# Reading a nanobody interface, mutant by mutant

The target is a response regulator receiver domain-containing protein from Acidimicrobiaceae.

Target sequence: MIVSDSTETRAEIASHLSLIEVQIIEVASGKDVRSYVERHEPDLVISDMQVGSMGGYAIVMDLRLEESGGRQGHTPVLLLLDRRADVFLARRCRAEGYLVKPISGIRLRKAVAALLEGRTFEDSAFRPIETSAR

Starting nanobody binder, numbered sequentially along the chain: QVQLAESGGGLVQAGGSLRLSCAASGRTSRILKMGWFRQAPGKERDFVAGIYLKTGRTYYADSVKGRFTITRDNYKNTLYLQMDSLKPEDTAVYYCKGLESYSLNLRFGNVWGQGTLVTVSS

Folding the sequences together gives this model.
Amino acid sequence: MIVSDSTETRAEIASHLSLIEVQIIEVASGKDVRSYVERHEPDLVISDMQVGSMGGYAIVMDLRLEESGGRQGHTPVLLLLDRRADVFLARRCRAEGYLVKPISGIRLRKAVAALLEGRTFEDSAFRPIETSAR
Amino acid sequence: QVQLAESGGGLVQAGGSLRLSCAASGRTSRILKMGWFRQAPGKERDFVAGIYLKTGRTYYADSVKGRFTITRDNYKNTLYLQMDSLKPEDTAVYYCKGLESYSLNLRFGNVWGQGTLVTVSS
């Protein structure tokens, strides 16, 4: 599932995924994500952090509440970040992965494969420094 | 094609235990994750537990956390659900589900078993 209010972003992501065999569902508004997940049971959600009505942070929180209540299975989320500063938000909401724009097709496909296998994916160029200085 | 077959359902008293099995068989394919769902009479199908086969990462509905354990046997392509401290509200048909990655540019797909009945008496 691809969540973005930008037709251009959805088309770009779909183009990068055309090299692998996946079913694509496009959603233009964050408010619609829960109903689409209930109806279609996607194995992965790819969302802009900035999407109309309900941002990517809130989408992750909403899907985890639905999972906790048994209404849905676990749905991994890959967040698409406009800025490096949003990395801390992506980690705080415990999204399974993030990529910082511009999105490369190679990084996107690696992230999708990792998340479909139950792994996490952090964009290596933007990983936070968690210990000593480098 | 992959086929899933559940077994191990039956009648058990409240507070009892049961172990469900889900055997995967058929043509070679790559199953990415497996899970258990249940459907009580007149209700929608609910998620119970899931596991990613490559990482072993597990997740559970809150209603079964601490009572149910999902595990797998990699040799036999068999998924287990150990159900402890069973309650009457656990009474349902239990279904095994798999996410399959098809070879040769096939798309990802879901496969379901036929279900096994679990009845928990008070």

Every structure and binding effect described here comes from computer prediction, not from laboratory measurement.

## 1. Y52H+K54H

Q: In the binder's CDR2, Tyr52 rests against target Glu117 and Gly118, and Lys54 forms a salt bridge with Glu117. Does Y52H+K54H strengthen or weaken the grip?

A: It weakens the predicted grip, and the starting design remains the current lead. No reliable bound arrangement emerges. Histidine is smaller than tyrosine and usually uncharged, so both packing and charge pairing may suffer, though the substitutions cannot be judged separately here.

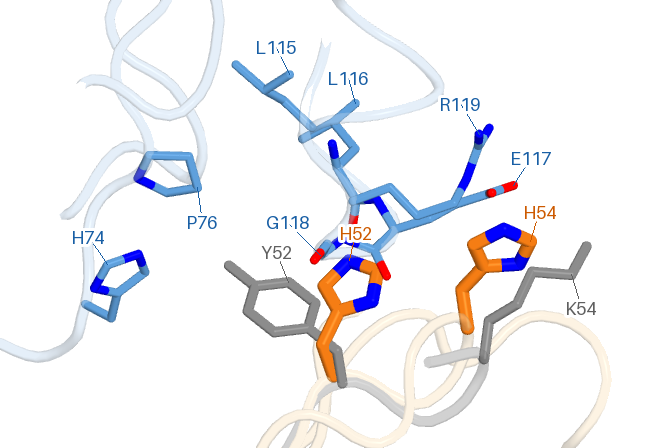
Y52H+K54H overlaid on the earlier pose near target Glu117 and Gly118, with old side chains gray, new ones orange and target residues blue. Throughout, dashed lines are the polar contacts of just the one model drawn; the text goes by what most predictions agree on, which may be fewer bonds.

## 2. Y59R+N110K

Q: The binder's Tyr59, in CDR2, lies against target His74, while Asn110, in CDR3, grazes target Asp43. Is Y59R+N110K a favourable change?

A: No, it is predicted to be unfavourable and is set aside. The binder's placement becomes uncertain. A lysine near Asp43 sounds attractive, but losing the ring beside His74 may cost more. Either substitution could be responsible.

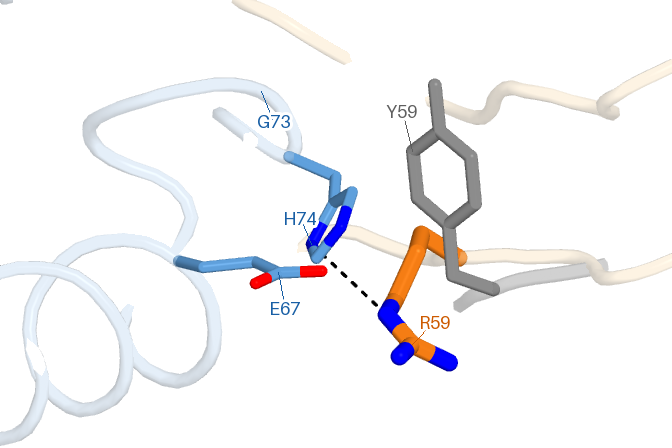
Y59R beside target Glu67, Gly73 and His74.

## 3. Y52M

Q: Does Y52M alone, replacing the binder's ring against target Glu117 and Gly118, enhance binding?

A: No, it reduces predicted binding, so Tyr52 stays. Again the complex cannot be modelled with confidence. Methionine is hydrophobic but flexible; together with the histidine mutant, this suggests that the site prefers tyrosine's broad, rigid face.

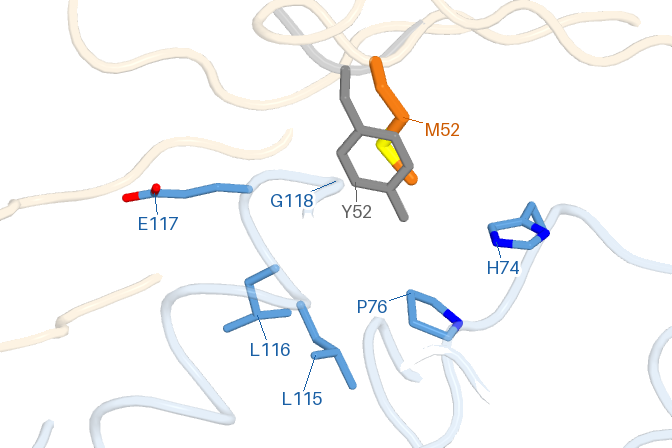
Y52M near target Leu116, Glu117 and Gly118.

## 4. R57V+L106F

Q: The binder's Arg57, in CDR2, brushes target Gly118 and Thr120, and Leu106, in CDR3, brushes target Glu21. How does R57V+L106F alter recognition?

A: Predicted recognition is about the same, and the current lead stands. Val57 just reaches Gly118, while Phe106 settles against target Ile20 and Ala113. Binder Phe47 gains packing with target Gly70, and binder Asn105 a backbone hydrogen bond with Glu21. However, binder Lys33 loses its salt bridge to target Asp43, so gains and losses may cancel.

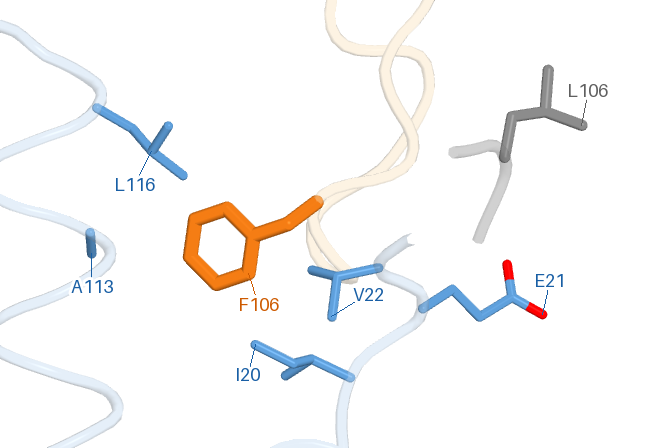
L106F near target Ile20, Glu21 and Ala113, with the old binder overlaid on the new pose.

## 5. R57K+R107K

Q: The binder's Arg57 skims target Gly118 and Thr120, and Arg107, in CDR3, leans on target Glu21. Does R57K+R107K tighten or loosen the grip?

A: It tightens the predicted grip, and this mutant becomes the current lead. Both lysines keep the charge and contacts of the arginines. Elsewhere, the binder's framework Arg45 gains a salt bridge with target Glu41. The slimmer side chains may let the binder seat differently, but neither can take the credit alone.

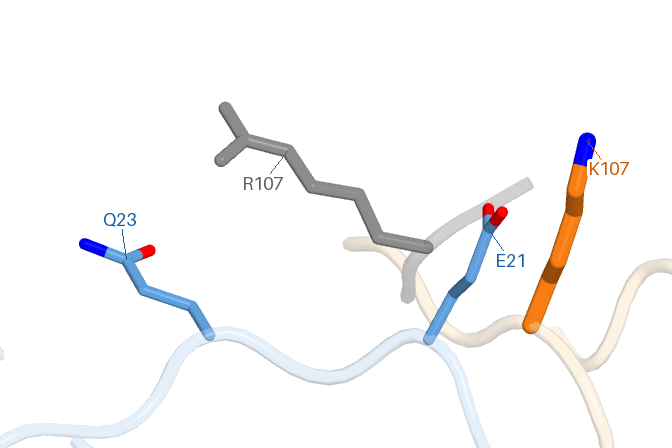
R107K beside target Glu21 and Gln23.

## 6. L106Y+K107R

Q: In the current lead, Leu106 makes a backbone-to-backbone hydrogen bond with target Glu21, and Lys107 lies against that same glutamate. Would L106Y+K107R be favourable?

A: No, the prediction is unfavourable, and both substitutions are dropped. Tyr106 contacts target Ile20, and Arg107 adds a salt bridge to Glu21, but the backbone bond at 106 disappears. Perhaps the ring displaces the loop. A new salt bridge does not guarantee a better design.

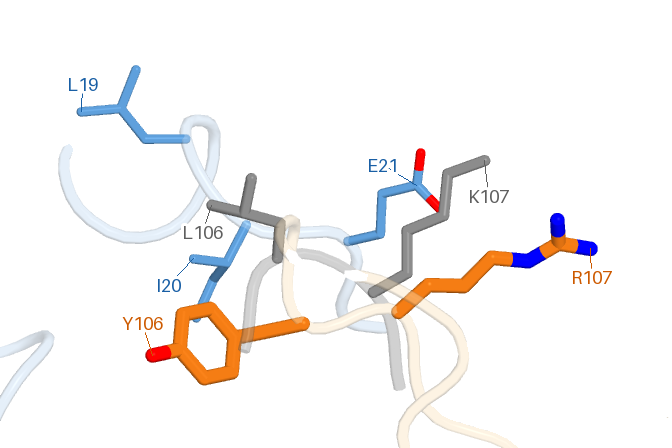
L106Y+K107R near target Leu19, Ile20 and Glu21.

## 7. K33D

Q: The binder's Lys33, in CDR1, forms a salt bridge with target Asp43. Does K33D enhance binding?

A: No, predicted binding falls sharply, and Lys33 is kept. The mutant has no dependable docked position. The likely cause is charge reversal, which replaces an attraction with a carboxylate that would repel Asp43.

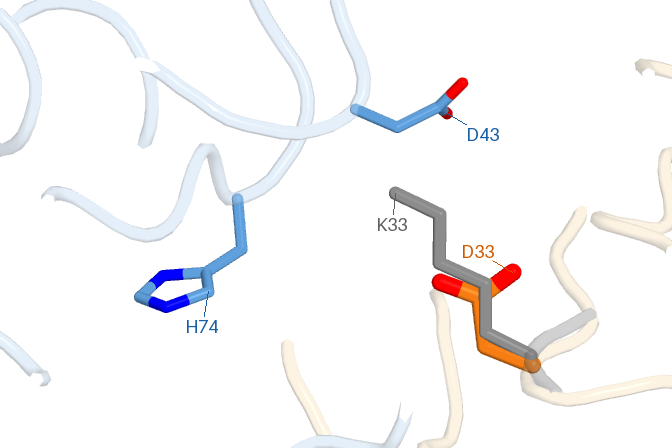
K33D overlaid on the earlier pose, near target Asp43 and His74.

## 8. F108Y

Q: The binder's Phe108, in CDR3, sits on a hydrophobic patch formed by target Ile20, Val22 and Leu116. What does F108Y do to recognition?

A: Predicted recognition improves, and F108Y is carried into the current lead. Tyr108 stays against Val22 and Leu116, loses close contact with Ile20, and gains a backbone-to-backbone hydrogen bond with target Glu21. That bond does not involve the added hydroxyl, so the benefit may come from a small shift of the loop.

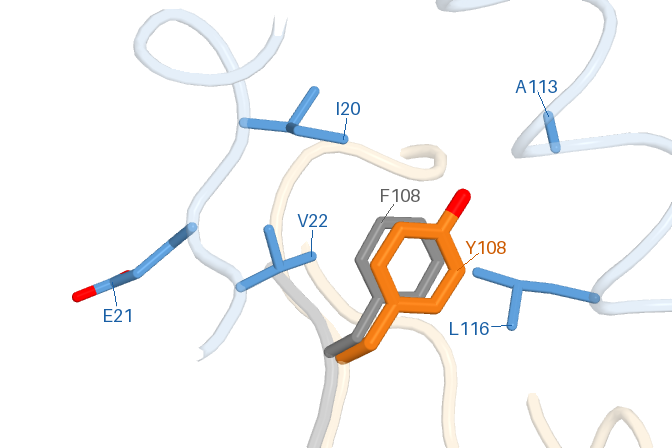
F108Y among target Ile20, Glu21, Val22 and Leu116.

## 9. I31L+N105T

Q: The binder's Ile31, in CDR1, has no consistent target contact, and Asn105, in CDR3, only grazes target Ile20. Does I31L+N105T strengthen or weaken the grip?

A: It greatly weakens the predicted grip and is discarded. Leu31 still has no lasting contact, and Thr105 brushes target Leu19 and Glu21. Binder Leu106 gains packing with Ile20, binder Phe47 loses packing with target Gly70, and binder Lys54 moves away from the like-charged target Arg119. These changes do not explain so large a drop; altered loop shape is one possibility.

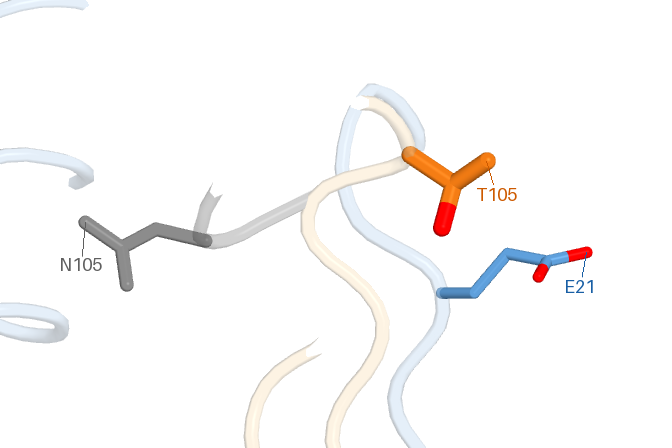
N105T near target Glu21, with the old binder overlaid on the new pose.

## 10. L32D

Q: The binder's Leu32, in CDR1, nestles against Leu116 on a target helix. Is L32D a favourable change?

A: No, it is predicted to be strongly unfavourable, so Leu32 stays. No trustworthy complex is found. Aspartate probably fails here because it brings a charge to a hydrophobic contact, close to the target's acidic Glu117.

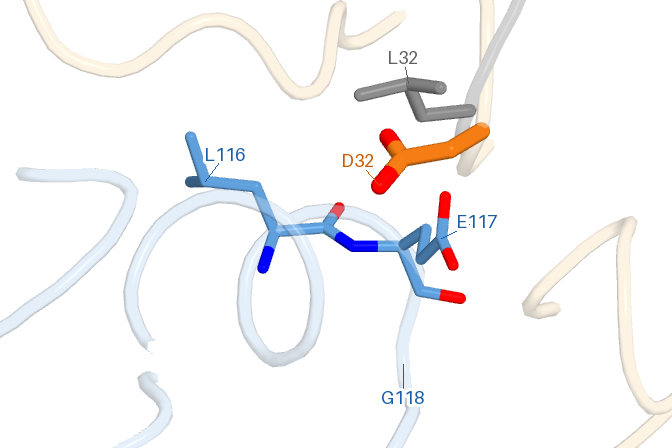
L32D overlaid on the earlier pose, near target Leu116, Glu117 and Gly118.

## 11. K33H

Q: Return to the salt bridge between binder Lys33 and target Asp43. Does K33H enhance binding?

A: No, it reduces predicted binding, and the current lead is unchanged. His33 offers Asp43 a hydrogen bond instead. Binder Lys97 picks up a salt bridge to Asp43, while binder Phe37 and Leu99 gain packing with target Glu41 and Leu116, respectively. Yet binder Phe47 loses its backbone bond and packing with target Gly70, and binder Lys57 its hydrogen bond to the backbone of target Gly118. Position 33 appears to prefer a positive charge, with histidine less damaging than aspartate.

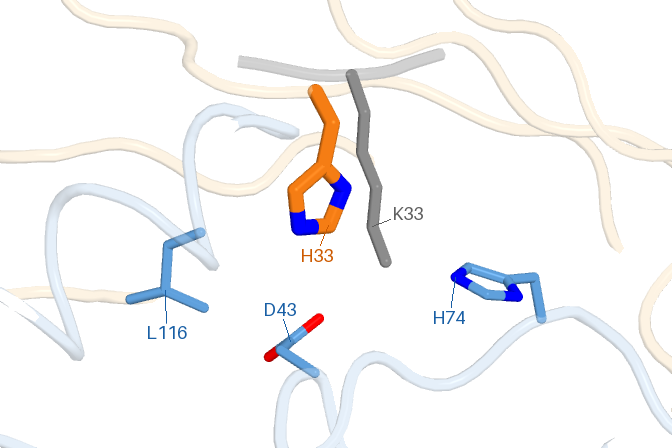
K33H near target Asp43, His74 and Leu116.

## 12. L106F

Q: The binder's Leu106 shares a backbone hydrogen bond with target Glu21. How does L106F, on its own, affect recognition?

A: Predicted recognition worsens, and Leu106 is retained. Like tyrosine before it, Phe106 contacts target Ile20 but gives up the backbone bond, apparently a poor trade. The starting design lacked that bond, which may be why R57V+L106F cost nothing overall.

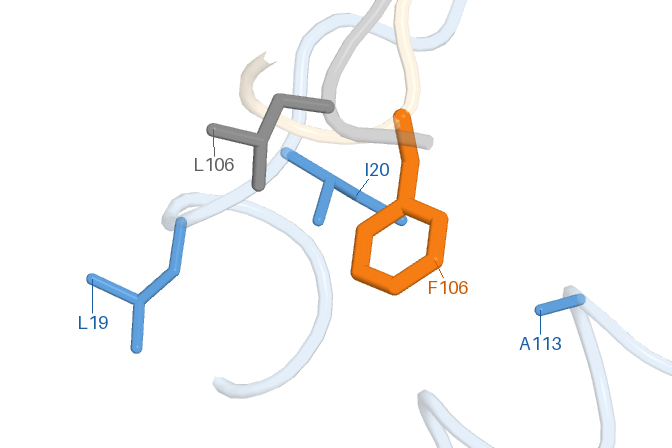
L106F near target Leu19, Ile20 and Ala113.

## 13. L99S

Q: The binder's Leu99, in CDR3, presses against target Asp43. Does L99S tighten or loosen the grip?

A: It loosens the predicted grip severely and is not kept. The binding arrangement becomes uncertain. Although serine could hydrogen-bond to an aspartate, leucine's bulk seems to matter more, perhaps by filling space beside the target's Asp43 and Leu116.

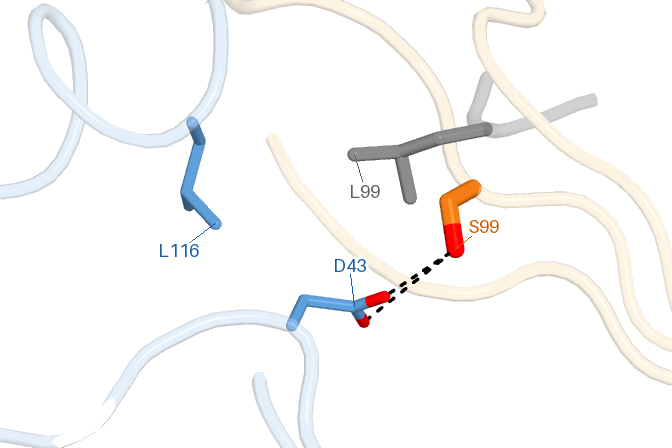
L99S near target Asp43 and Leu116.

## 14. L99V+L106N

Q: With binder Leu99 against target Asp43 and binder Leu106 backbone-bonded to target Glu21, is L99V+L106N favourable?

A: No, it is unfavourable in the prediction, and both leucines stay. Val99 and Asn106 only skim their former partners. Binder Leu32 also loses contact with target Leu116, and the salt bridges from binder Lys33 and Arg45 to target Asp43 and Glu41 disappear. Valine may be too short, consistent with the serine result, but Asn106 could share the blame.

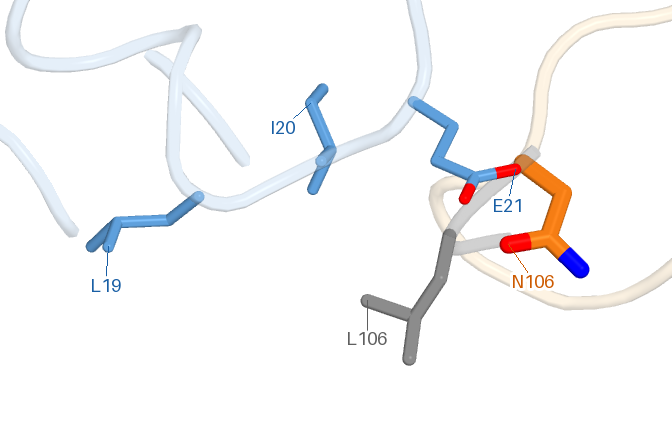
L106N beside target Leu19, Ile20 and Glu21.

## 15. Y59V+L106F

Q: The binder's Tyr59 now lies against target Glu67 and His74, and Leu106 holds its backbone bond to target Glu21. Does Y59V+L106F enhance binding?

A: No, predicted binding is greatly reduced, and the current lead holds. The binder cannot be placed reliably. L106F alone was less damaging, so Y59V probably adds to the loss, valine being too small to cover the surface that tyrosine did.

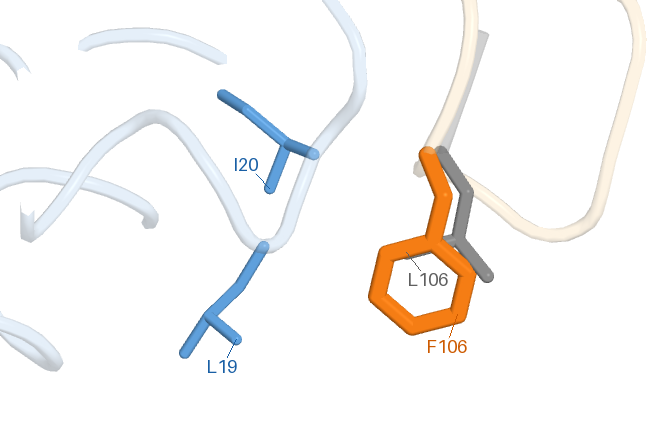
L106F near target Leu19 and Ile20.

## 16. K57T

Q: The binder's Lys57, in CDR2, donates a hydrogen bond to the backbone of target Gly118. How does K57T alter recognition?

A: Predicted recognition improves, and this mutant becomes the current lead. Thr57 makes no persistent target contact, so the contacts do not explain the gain. Removing a positive charge near the target's Arg119 might help, as might a shorter, less flexible side chain.

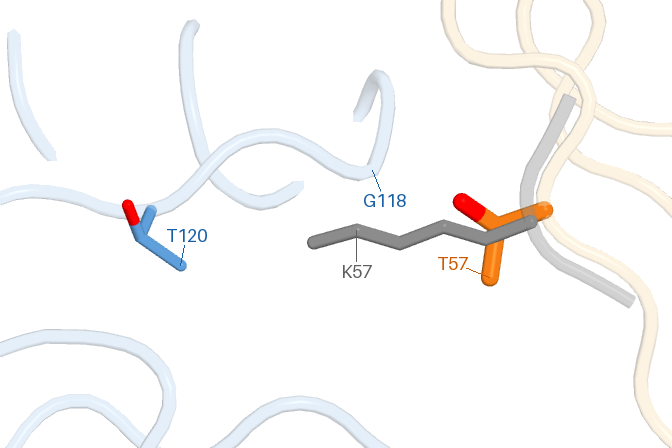
K57T near target Gly118 and Thr120.

## What this target wants from a binder

The best design overall carries R57T+R107K+F108Y. It is predicted to bind far better than the starting design, with a confidently modelled interface.

Final sequence: QVQLAESGGGLVQAGGSLRLSCAASGRTSRILKMGWFRQAPGKERDFVAGIYLKTGTTYYADSVKGRFTITRDNYKNTLYLQMDSLKPEDTAVYYCKGLESYSLNLKYGNVWGQGTLVTVSS

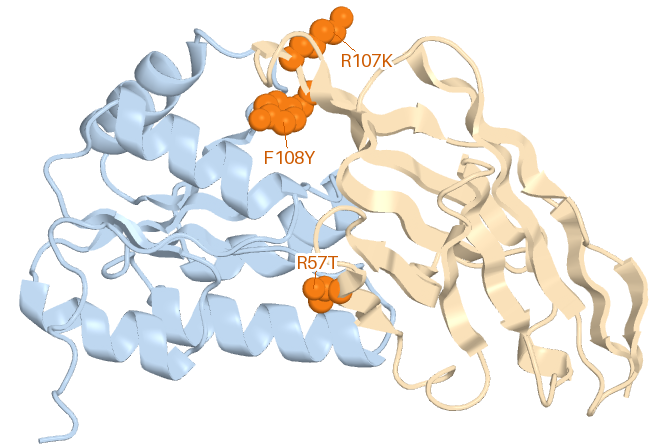
The whole final complex, with the target pale blue, the binder pale orange and side chains that differ from the start as orange spheres.

The predictions favour positive charges facing the target's acidic residues. Binder Lys33 pairs with Asp43, Lys107 with Glu21, Arg30 and Lys54 with Glu117, and Arg45 and Lys97 with Glu41. Of these, only Lys33 was tested in isolation.

They also favour substantial hydrophobic or aromatic side chains around the target's Leu116: Leu32, Tyr52, Leu99 and Tyr108, the last also covering target Ile20 and Val22. Binder Tyr59 supplies a ring against target Glu67 and His74. Leucine at 106 and tyrosine at 108 appear to keep the CDR3 backbone hydrogen-bonded to target Glu21. The framework's Phe47 and Asp62, never varied, add backbone bonds to target Gly70 and Ser68. At binder position 57, a small threonine does well without a steady contact.

The predictions argue against acidic residues at binder positions 32 and 33, histidine at 33, shrinking Leu99, removing the tyrosines at 52 or 59, and putting a ring at 106 at the cost of its backbone bond. They also urge caution with loop residues that scarcely meet the target, since even the mild-looking I31L+N105T carries a large predicted cost.